A binder for this site had to cover nonpolar side chains on short helices while satisfying the exposed backbone and charged groups beside them. The target was a putative phage-related DNA-binding protein from Burkholderiaceae, possibly a single domain of it, and the binder was an antibody Fv. Nothing here was measured; every structure and outcome was computed.

Target sequence: MHRHVDTLPEVGHSRWRQIAPFVGVCRETWRKLCLSGRAPQPIQLSPRCTVWKNTEIHRYLSDPLRYRDG

Starting Fv: VH: EVQLVQSGAEVKKPGSSVKVSCKASGGTLSNYYISWVRQAPGQGLEWMGGILQIIGLTNYAQKFQGRVTITADESTSTAYMELSSLRSEDTAVYYCARARYGNGQLFDSWGQGTLVTVSS VL: NFMLTQPHSVSESPGKTVTISCTRSSGDIDGQYVYWYQQRPGSAPTTVIYRDSNRPSGVPDRFSGSIDSSSNSASLTISGLKTEDEADYYCQSLESDLFYLVFGGGTKLTVL

Predicted structure:
Amino acid sequence: MHRHVDTLPEVGHSRWRQIAPFVGVCRETWRKLCLSGRAPQPIQLSPRCTVWKNTEIHRYLSDPLRYRDG
Amino acid sequence: EVQLVQSGAEVKKPGSSVKVSCKASGGTLSNYYISWVRQAPGQGLEWMGGILQIIGLTNYAQKFQGRVTITADESTSTAYMELSSLRSEDTAVYYCARARYGNGQLFDSWGQGTLVTVSS
Amino acid sequence: NFMLTQPHSVSESPGKTVTISCTRSSGDIDGQYVYWYQQRPGSAPTTVIYRDSNRPSGVPDRFSGSIDSSSNSASLTISGLKTEDEADYYCQSLESDLFYLVFGGGTKLTVL
Repeated sequence: MHRHVDTLPEVGHSRWRQIAPFVGVCRETWRKLCLSGRAPQPIQLSPRCTVWKNTEIHRYLSDPLRYRDG
Repeated sequence: EVQLVQSGAEVKKPGSSVKVSCKASGGTLSNYYISWVRQAPGQGLEWMGGILQIIGLTNYAQKFQGRVTITADESTSTAYMELSSLRSEDTAVYYCARARYGNGQLFDSWGQGTLVTVSS
Repeated sequence: NFMLTQPHSVSESPGKTVTISCTRSSGDIDGQYVYWYQQRPGSAPTTVIYRDSNRPSGVPDRFSGSIDSSSNSASLTISGLKTEDEADYYCQSLESDLFYLVFGGGTKLTVL
């Protein structure tokens, strides 16, 4: 048995490139999931900086099929 | 400890198809990303594609799009990679590997490899 | 898309330190995690470094990974070389928009 290390921070925010390896989907799929409420809502910090709240990413990762925004 | 056990070596003619299996012994595929990687003789590793079973998504390297089909059967804990229209350059050892979903591509197990030889 | 370039071969004596480079052709090396795999002859690959610098359980701490943003490269360093370290080593990174795994060409390590 080995200890899996979760490198996504538990608090704060992450950008797509930080999330991608953990969610295992392409960016367009992630965008569609977010728009439909099946993945965490993005936060637009600026026109070129979109982030997701880490607590919501961890909630999604714990049960992706049942995740709902809100 | 989970082991990935792959089907045995195959000799195929050009133009045919091959389907390689990868069974999770003593475990499951449902929470895993299963990746398929091949290695031609004397060459490096080449990613072919993968399947993330829990959300039902497959992804293929552009080089193999249209020729490769990756599937999984949760009831038997087995993933499959089928490569069609075989050519001699498809002669390689084909590996499956798994990474726990949410664990950032940490491949924690690799199959033993399946040699596919394409010759006339 | 991008390529990862590794030296074809490296060699060093037992007890010494070797570093294997992995240079990314386009985009930033620190924009996605780098992974390292060891493959002994006749065997499947095994992971020796994940997410830039982490070691899986069972991998000796003489294996280390690092990122050099100025040269746009990653490195695998093996200190205290042992004859059992003789293997092929591959770096790998993710193309995150399409979720493609991209491998380096591989490096043959010889321990003399």

Binder residues are marked HC (heavy chain) or LC (light chain), and unmarked residues belong to the target. Numbering is sequential along each chain and follows no antibody scheme. Each design was compared with the parent sequence, meaning the best one up to that point.

HC Y101L seemed to hurt predicted binding badly. In CDR-H3, the tyrosine had rested against Val23 and Pro64 and hydrogen-bonded to Tyr60 and the Val23 backbone. With leucine, the complex could not be placed reliably. Losing those hydrogen bonds may have mattered in this sequence context.

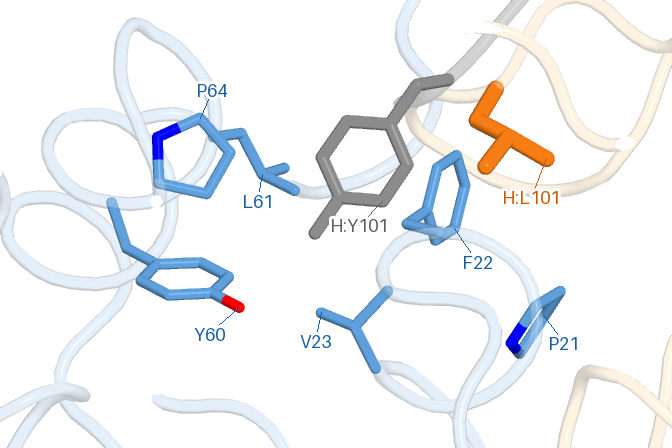
HC Y101L is overlaid on the parent pose near Val23, Tyr60 and Pro64, with the old side chain gray, the new one orange and target residues blue. These views use one predicted model apiece and draw its polar contacts as dashes; some don't hold up in repeat predictions, and the text doesn't count them.

HC N103S was predicted to bind far more strongly than the parent sequence, and was carried forward. The CDR-H3 asparagine had grazed His4, Val5 and Phe22, whereas serine brushed only Phe22. Hydrogen bonds from HC Tyr101 to Tyr60 and from HC Gly102 to Phe22 disappeared, so the contacts did not explain the gain.

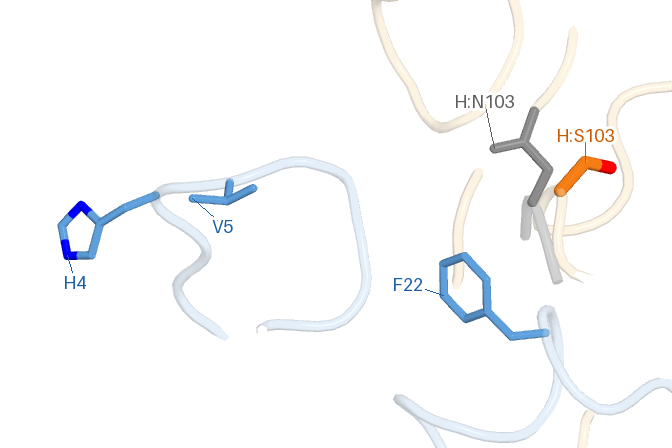
HC N103S is shown beside His4, Val5 and Phe22.

With LC L94F, affinity was expected to decrease. The CDR-L3 leucine had covered Ala20 and Pro21, but phenylalanine kept only Pro21. Although HC Ile54 and HC Tyr101 gained contacts, HC Leu52 lost Gly24 and LC Phe99 lost Cys26. The rigid ring probably fitted this helix less well than a branched chain.

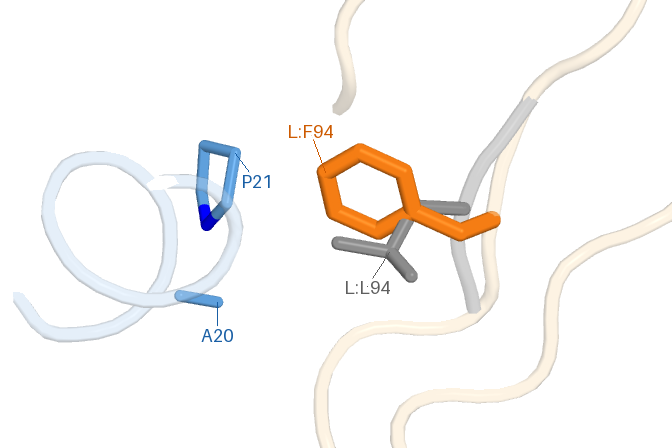
LC L94F is shown with Ala20 and Pro21.

The LC F99L design had much lower predicted affinity. This CDR-L3 phenylalanine had lain across the loop of Gly24, Val25 and Cys26, and without it no dependable binding mode emerged. Glycine leaves its backbone accessible, and a flat ring may cover such a surface better than leucine can.

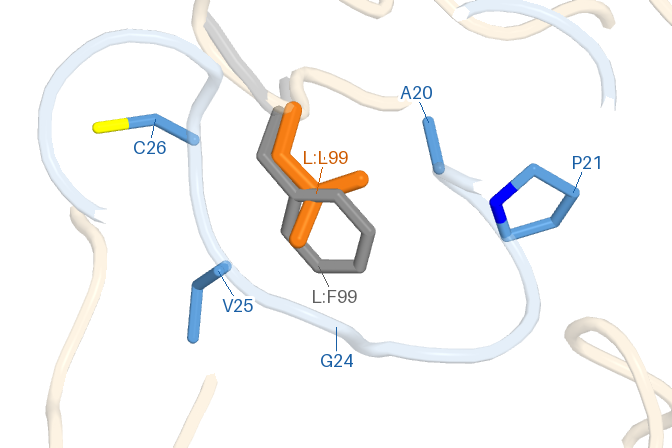
LC F99L appears alongside Gly24, Val25 and Cys26.

LC Y35I appeared to do serious harm to modelled binding. The CDR-L1 tyrosine had only skimmed Pro21, yet isoleucine left the docking uncertain. So faint a contact could not account for the loss; the ring may have supported the neighbouring loops.

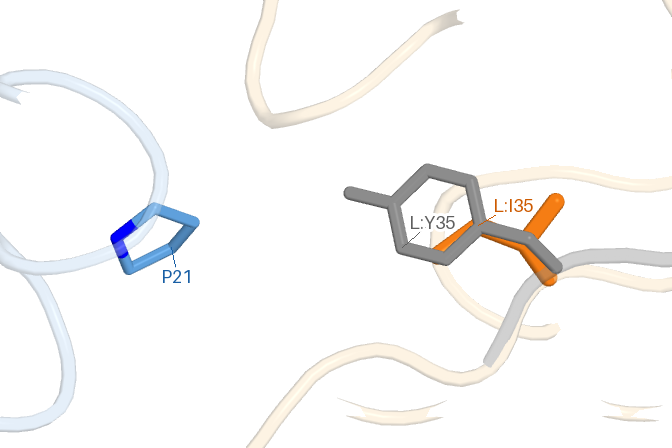
LC Y35I is drawn next to Pro21.

Against the parent sequence, LC R51M was computed to bind more weakly. The CDR-L2 arginine had leaned on Phe22 and hydrogen-bonded to the Asp6 backbone. Methionine kept the nonpolar contact but had no side-chain donor for that bond, a plausible cause. LC Tyr33 also lost Phe22, while LC Gln32 gained packing against Arg17.

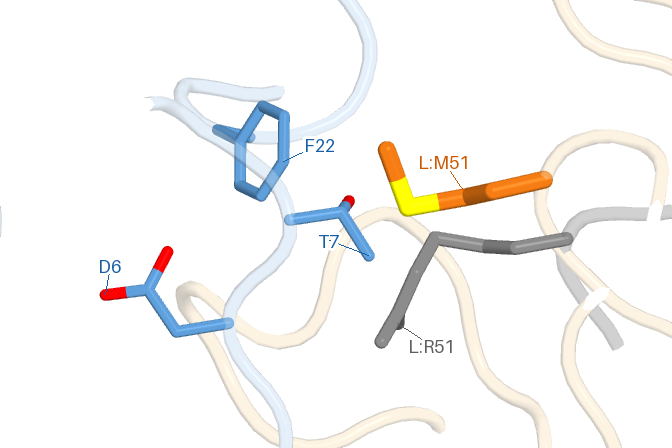
LC R51M is shown among Asp6, Thr7 and Phe22.

After HC G104N, affinity was expected to fall sharply. The CDR-H3 glycine had been just within reach of Pro21 and Phe22, and the asparagine design found no convincing orientation. There may have been no room for a side chain, or the loop may have needed backbone angles that favor glycine.

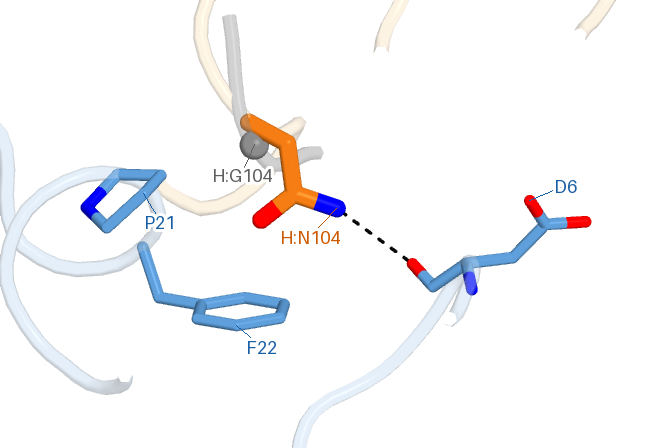
HC G104N appears with Asp6, Pro21 and Phe22.

The HC I55L design had higher predicted affinity and became the parent sequence, retaining HC N103S. In CDR-H2, isoleucine had made glancing contact with Val25, Pro64 and Leu65. Leucine settled against Leu65, although HC Leu52 lost Gly24. Moving the branch one carbon outward probably suited this nonpolar patch.

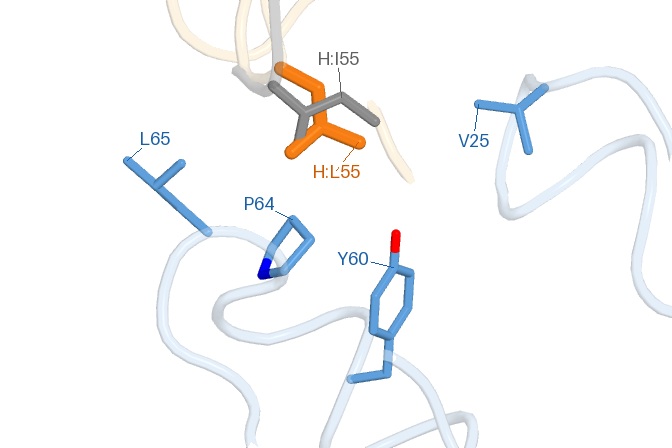
HC I55L is shown near Val25, Pro64 and Leu65.

LC Q32Y seemed to hurt predicted binding. The CDR-L1 glutamine had hydrogen-bonded to the Arg17 backbone and rested on Pro21; tyrosine exchanged both for packing against Arg17. HC Leu52 regained Gly24, but LC Tyr33 lost Phe22. The slender amide apparently served this spot better than a bulky ring.

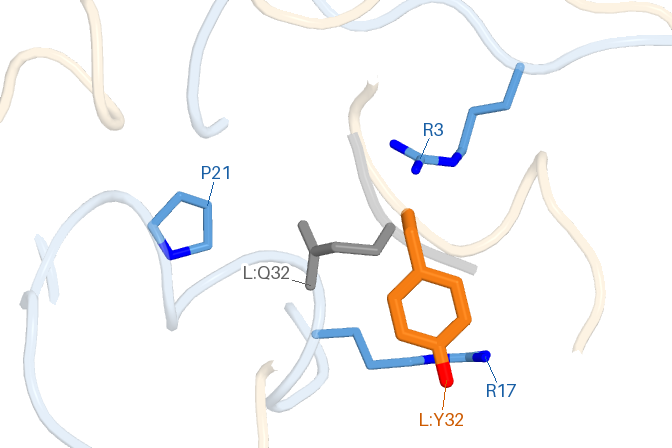
LC Q32Y is drawn with Arg3, Arg17 and Pro21.

HC Q105D was modelled as far weaker than the parent sequence. The CDR-H3 glutamine had pressed against Pro21, while aspartate made no lasting contact with the target. It was probably too short, and its charge would be costly to bury beside a proline ring.

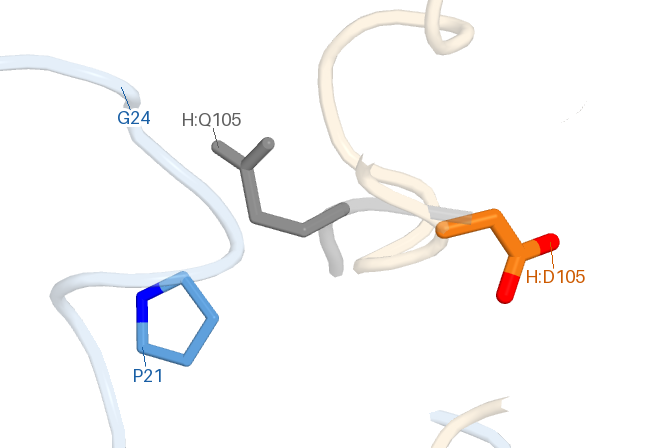
HC Q105D appears beside Pro21 and Gly24.

With HC G102R and LC F99T together, affinity was expected to drop steeply. A large cation replaced the CDR-H3 glycine at the edge of Phe22, and a small polar group replaced the ring over Gly24, Val25 and Cys26. No trustworthy complex resulted, and either swap could have been responsible.

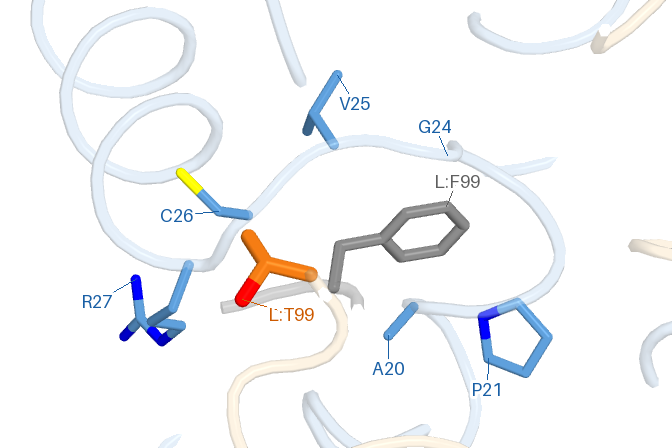
LC F99T is overlaid on the parent pose near Gly24, Val25 and Cys26.

The design combining LC G31F and LC S96D had much lower computed affinity. LC Phe31 in CDR-L1 merely brushed Arg17, as glycine had, and LC Asp96 in CDR-L3 kept the backbone hydrogen bond to Trp16. New hydrogen bonds even linked HC Tyr101 to Tyr60 and LC Asp30 to Arg17. The contacts left the loss unexplained.

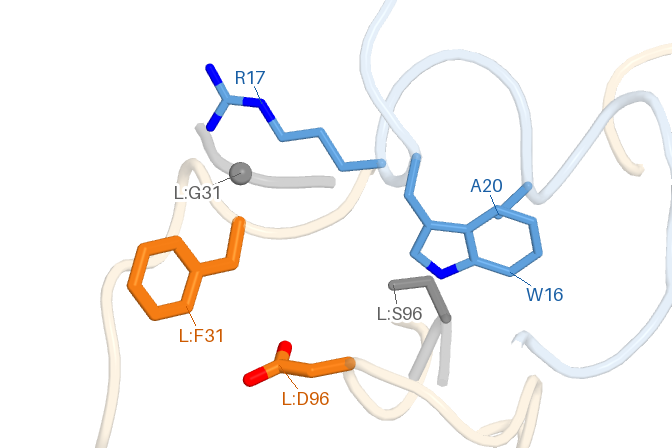
LC G31F and LC S96D are shown with Trp16, Arg17 and Ala20.

HC Q105N with LC F99R seemed very damaging to predicted binding. The original residues had covered Pro21 and the Gly24 to Cys26 loop, respectively, and the new design had no well-defined placement. A shorter amide and a charge on a nonpolar surface were both plausible liabilities, but their effects could not be separated.

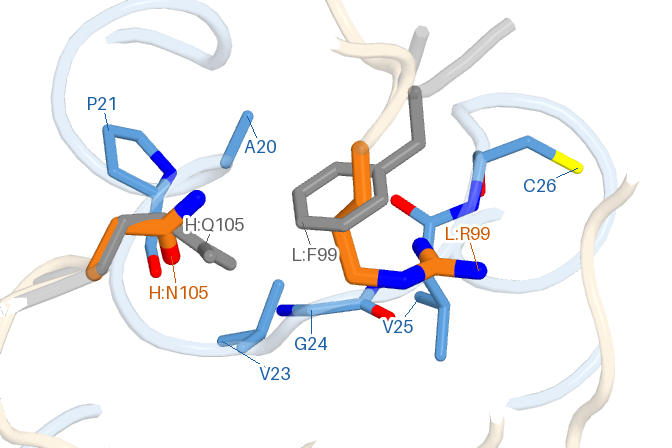
HC Q105N and LC F99R are overlaid on the parent pose around Pro21, Gly24, Val25 and Cys26.

Compared with the parent sequence, HC G102F was predicted to be far weaker. Glycine had scarcely met Phe22; phenylalanine reached Leu61, but the binder shifted, parting HC Tyr101 from its packing on Val23 and LC Tyr33 from Phe22. Making room for the ring apparently cost more than the new contact returned.

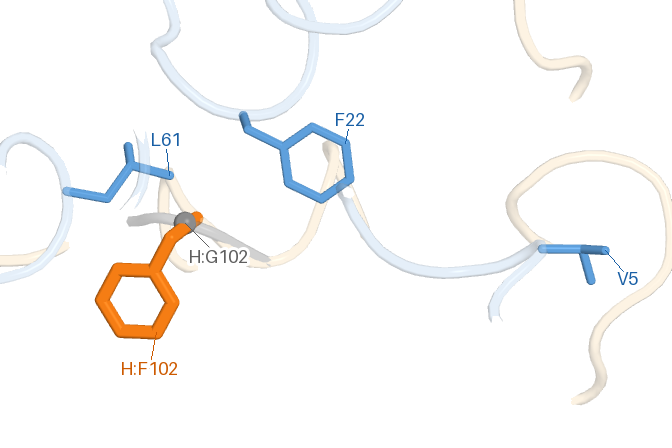
HC G102F is drawn among Val5, Phe22 and Leu61.

Given HC L106M and LC D97M, affinity was expected to decrease greatly. HC Leu106 in CDR-H3 had no persistent target contact, and LC Asp97 in CDR-L3 had bonded to Arg27 backbone to backbone. The design could not be docked with confidence. Methionine retains those backbone groups, so altered loop shape from either swap was a possible cause.

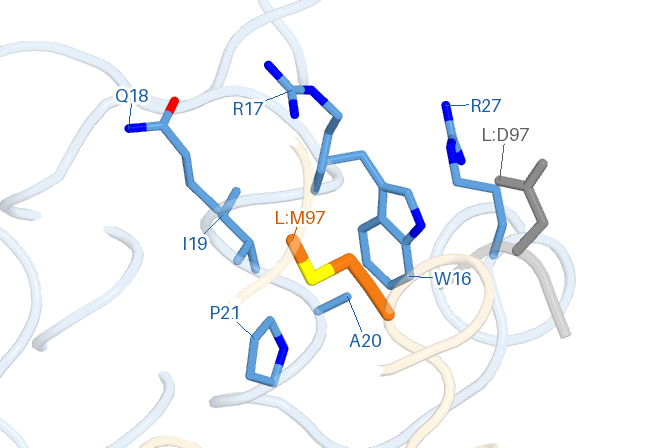
LC D97M is overlaid on the parent pose near Trp16, Arg17 and Arg27.

The LC Q32R design had far lower modelled affinity. Glutamine had engaged the Arg17 backbone and Pro21, whereas arginine gave no reliable bound structure. Repulsion from Arg3 and Arg17 might explain why it fared even worse than tyrosine.

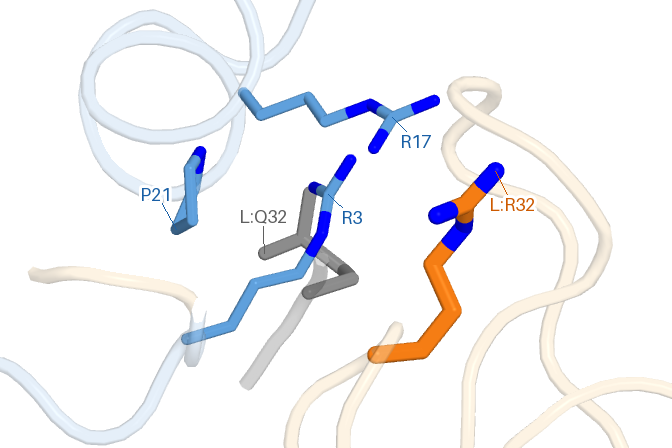
LC Q32R appears with Arg3, Arg17 and Pro21.

LC R51S seemed to hurt computed binding severely. In this parent sequence, arginine had lain against Thr7 and Phe22. Serine held neither, though LC Gln32 gained packing on Arg17. Together with the milder loss for methionine, this suggested that both length and a polar tip were useful.

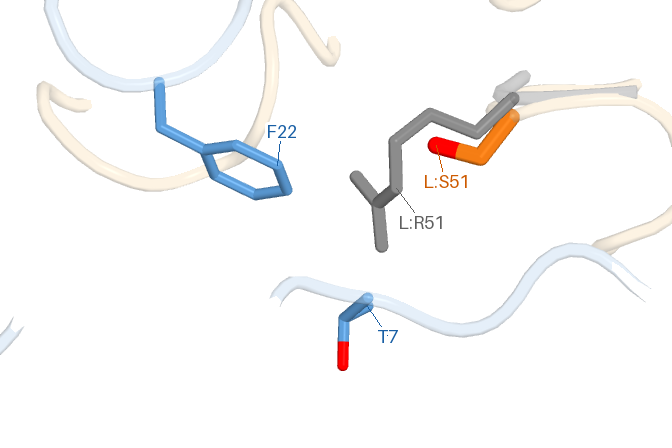
LC R51S is shown beside Thr7 and Phe22.

HC L57S with HC Y101L was predicted to bind more strongly than the parent sequence, and both swaps were kept. In CDR-H2, serine grazed Val25 and Thr29 just as leucine had. HC Leu101 preserved the tyrosine's packing on Val23, Leu61 and Pro64, and HC Gly102 regained its backbone bond with Phe22, while HC Leu55 lost Leu65. HC Y101L had fared badly alone in the starting sequence, but by now the tyrosine had no hydrogen bonds to lose. Context probably mattered, and neither swap could be credited separately.

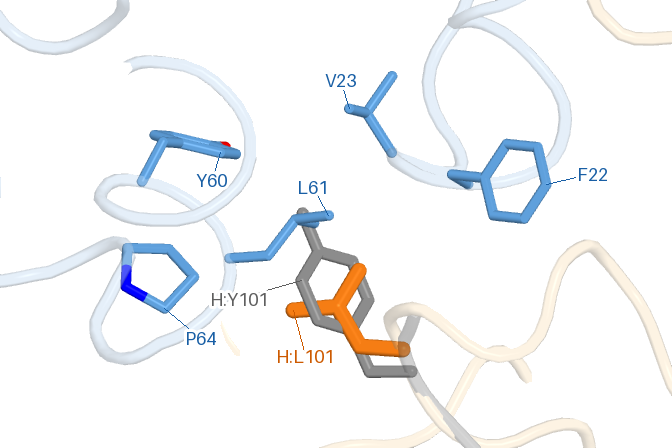
HC Y101L is shown with Phe22, Val23, Leu61 and Pro64.

The best design overall carried HC I55L, L57S, Y101L and N103S with an unchanged LC. Its interface was confidently modelled, and its predicted binding was far better than that of the start.

Final Fv: VH: EVQLVQSGAEVKKPGSSVKVSCKASGGTLSNYYISWVRQAPGQGLEWMGGILQILGSTNYAQKFQGRVTITADESTSTAYMELSSLRSEDTAVYYCARARLGSGQLFDSWGQGTLVTVSS VL: NFMLTQPHSVSESPGKTVTISCTRSSGDIDGQYVYWYQQRPGSAPTTVIYRDSNRPSGVPDRFSGSIDSSSNSASLTISGLKTEDEADYYCQSLESDLFYLVFGGGTKLTVL

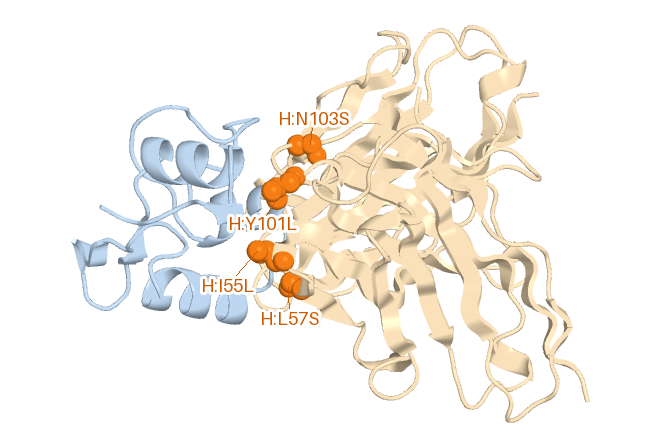
The whole final complex is shown with the target pale blue, the binder pale orange and side chains that differ from the start as orange spheres.

The predictions favored close nonpolar cover of the stretch from Ala20 to Cys26: leucine at LC 94, an aromatic ring at LC 99, and LC Tyr33 and HC Gln105 against Pro21. HC Ile54 and a hydrophobic residue at HC 101 covered the adjoining patch of Leu61, Pro64 and Leu65, with the choice of tyrosine or leucine at HC 101 depending on context. Leucine was preferred at HC 55 and serine at HC 103. Hydrogen bonds went mainly to the target's backbone, from LC Gln32, LC Tyr33, the long LC Arg51 and the main chains of HC Gly102, LC Ser96 and LC Asp97. In the final complex, LC Asp52 also formed a salt bridge with Arg3.

The predictions disfavored replacing the glycines at HC 102 and 104, removing the rings at LC 35 and 99, shortening LC 51 or HC 105, and adding bulk at LC 94 or bulk or positive charge at LC 32. They favored a compact CDR-H3, and a position with little direct contact was not necessarily free to change.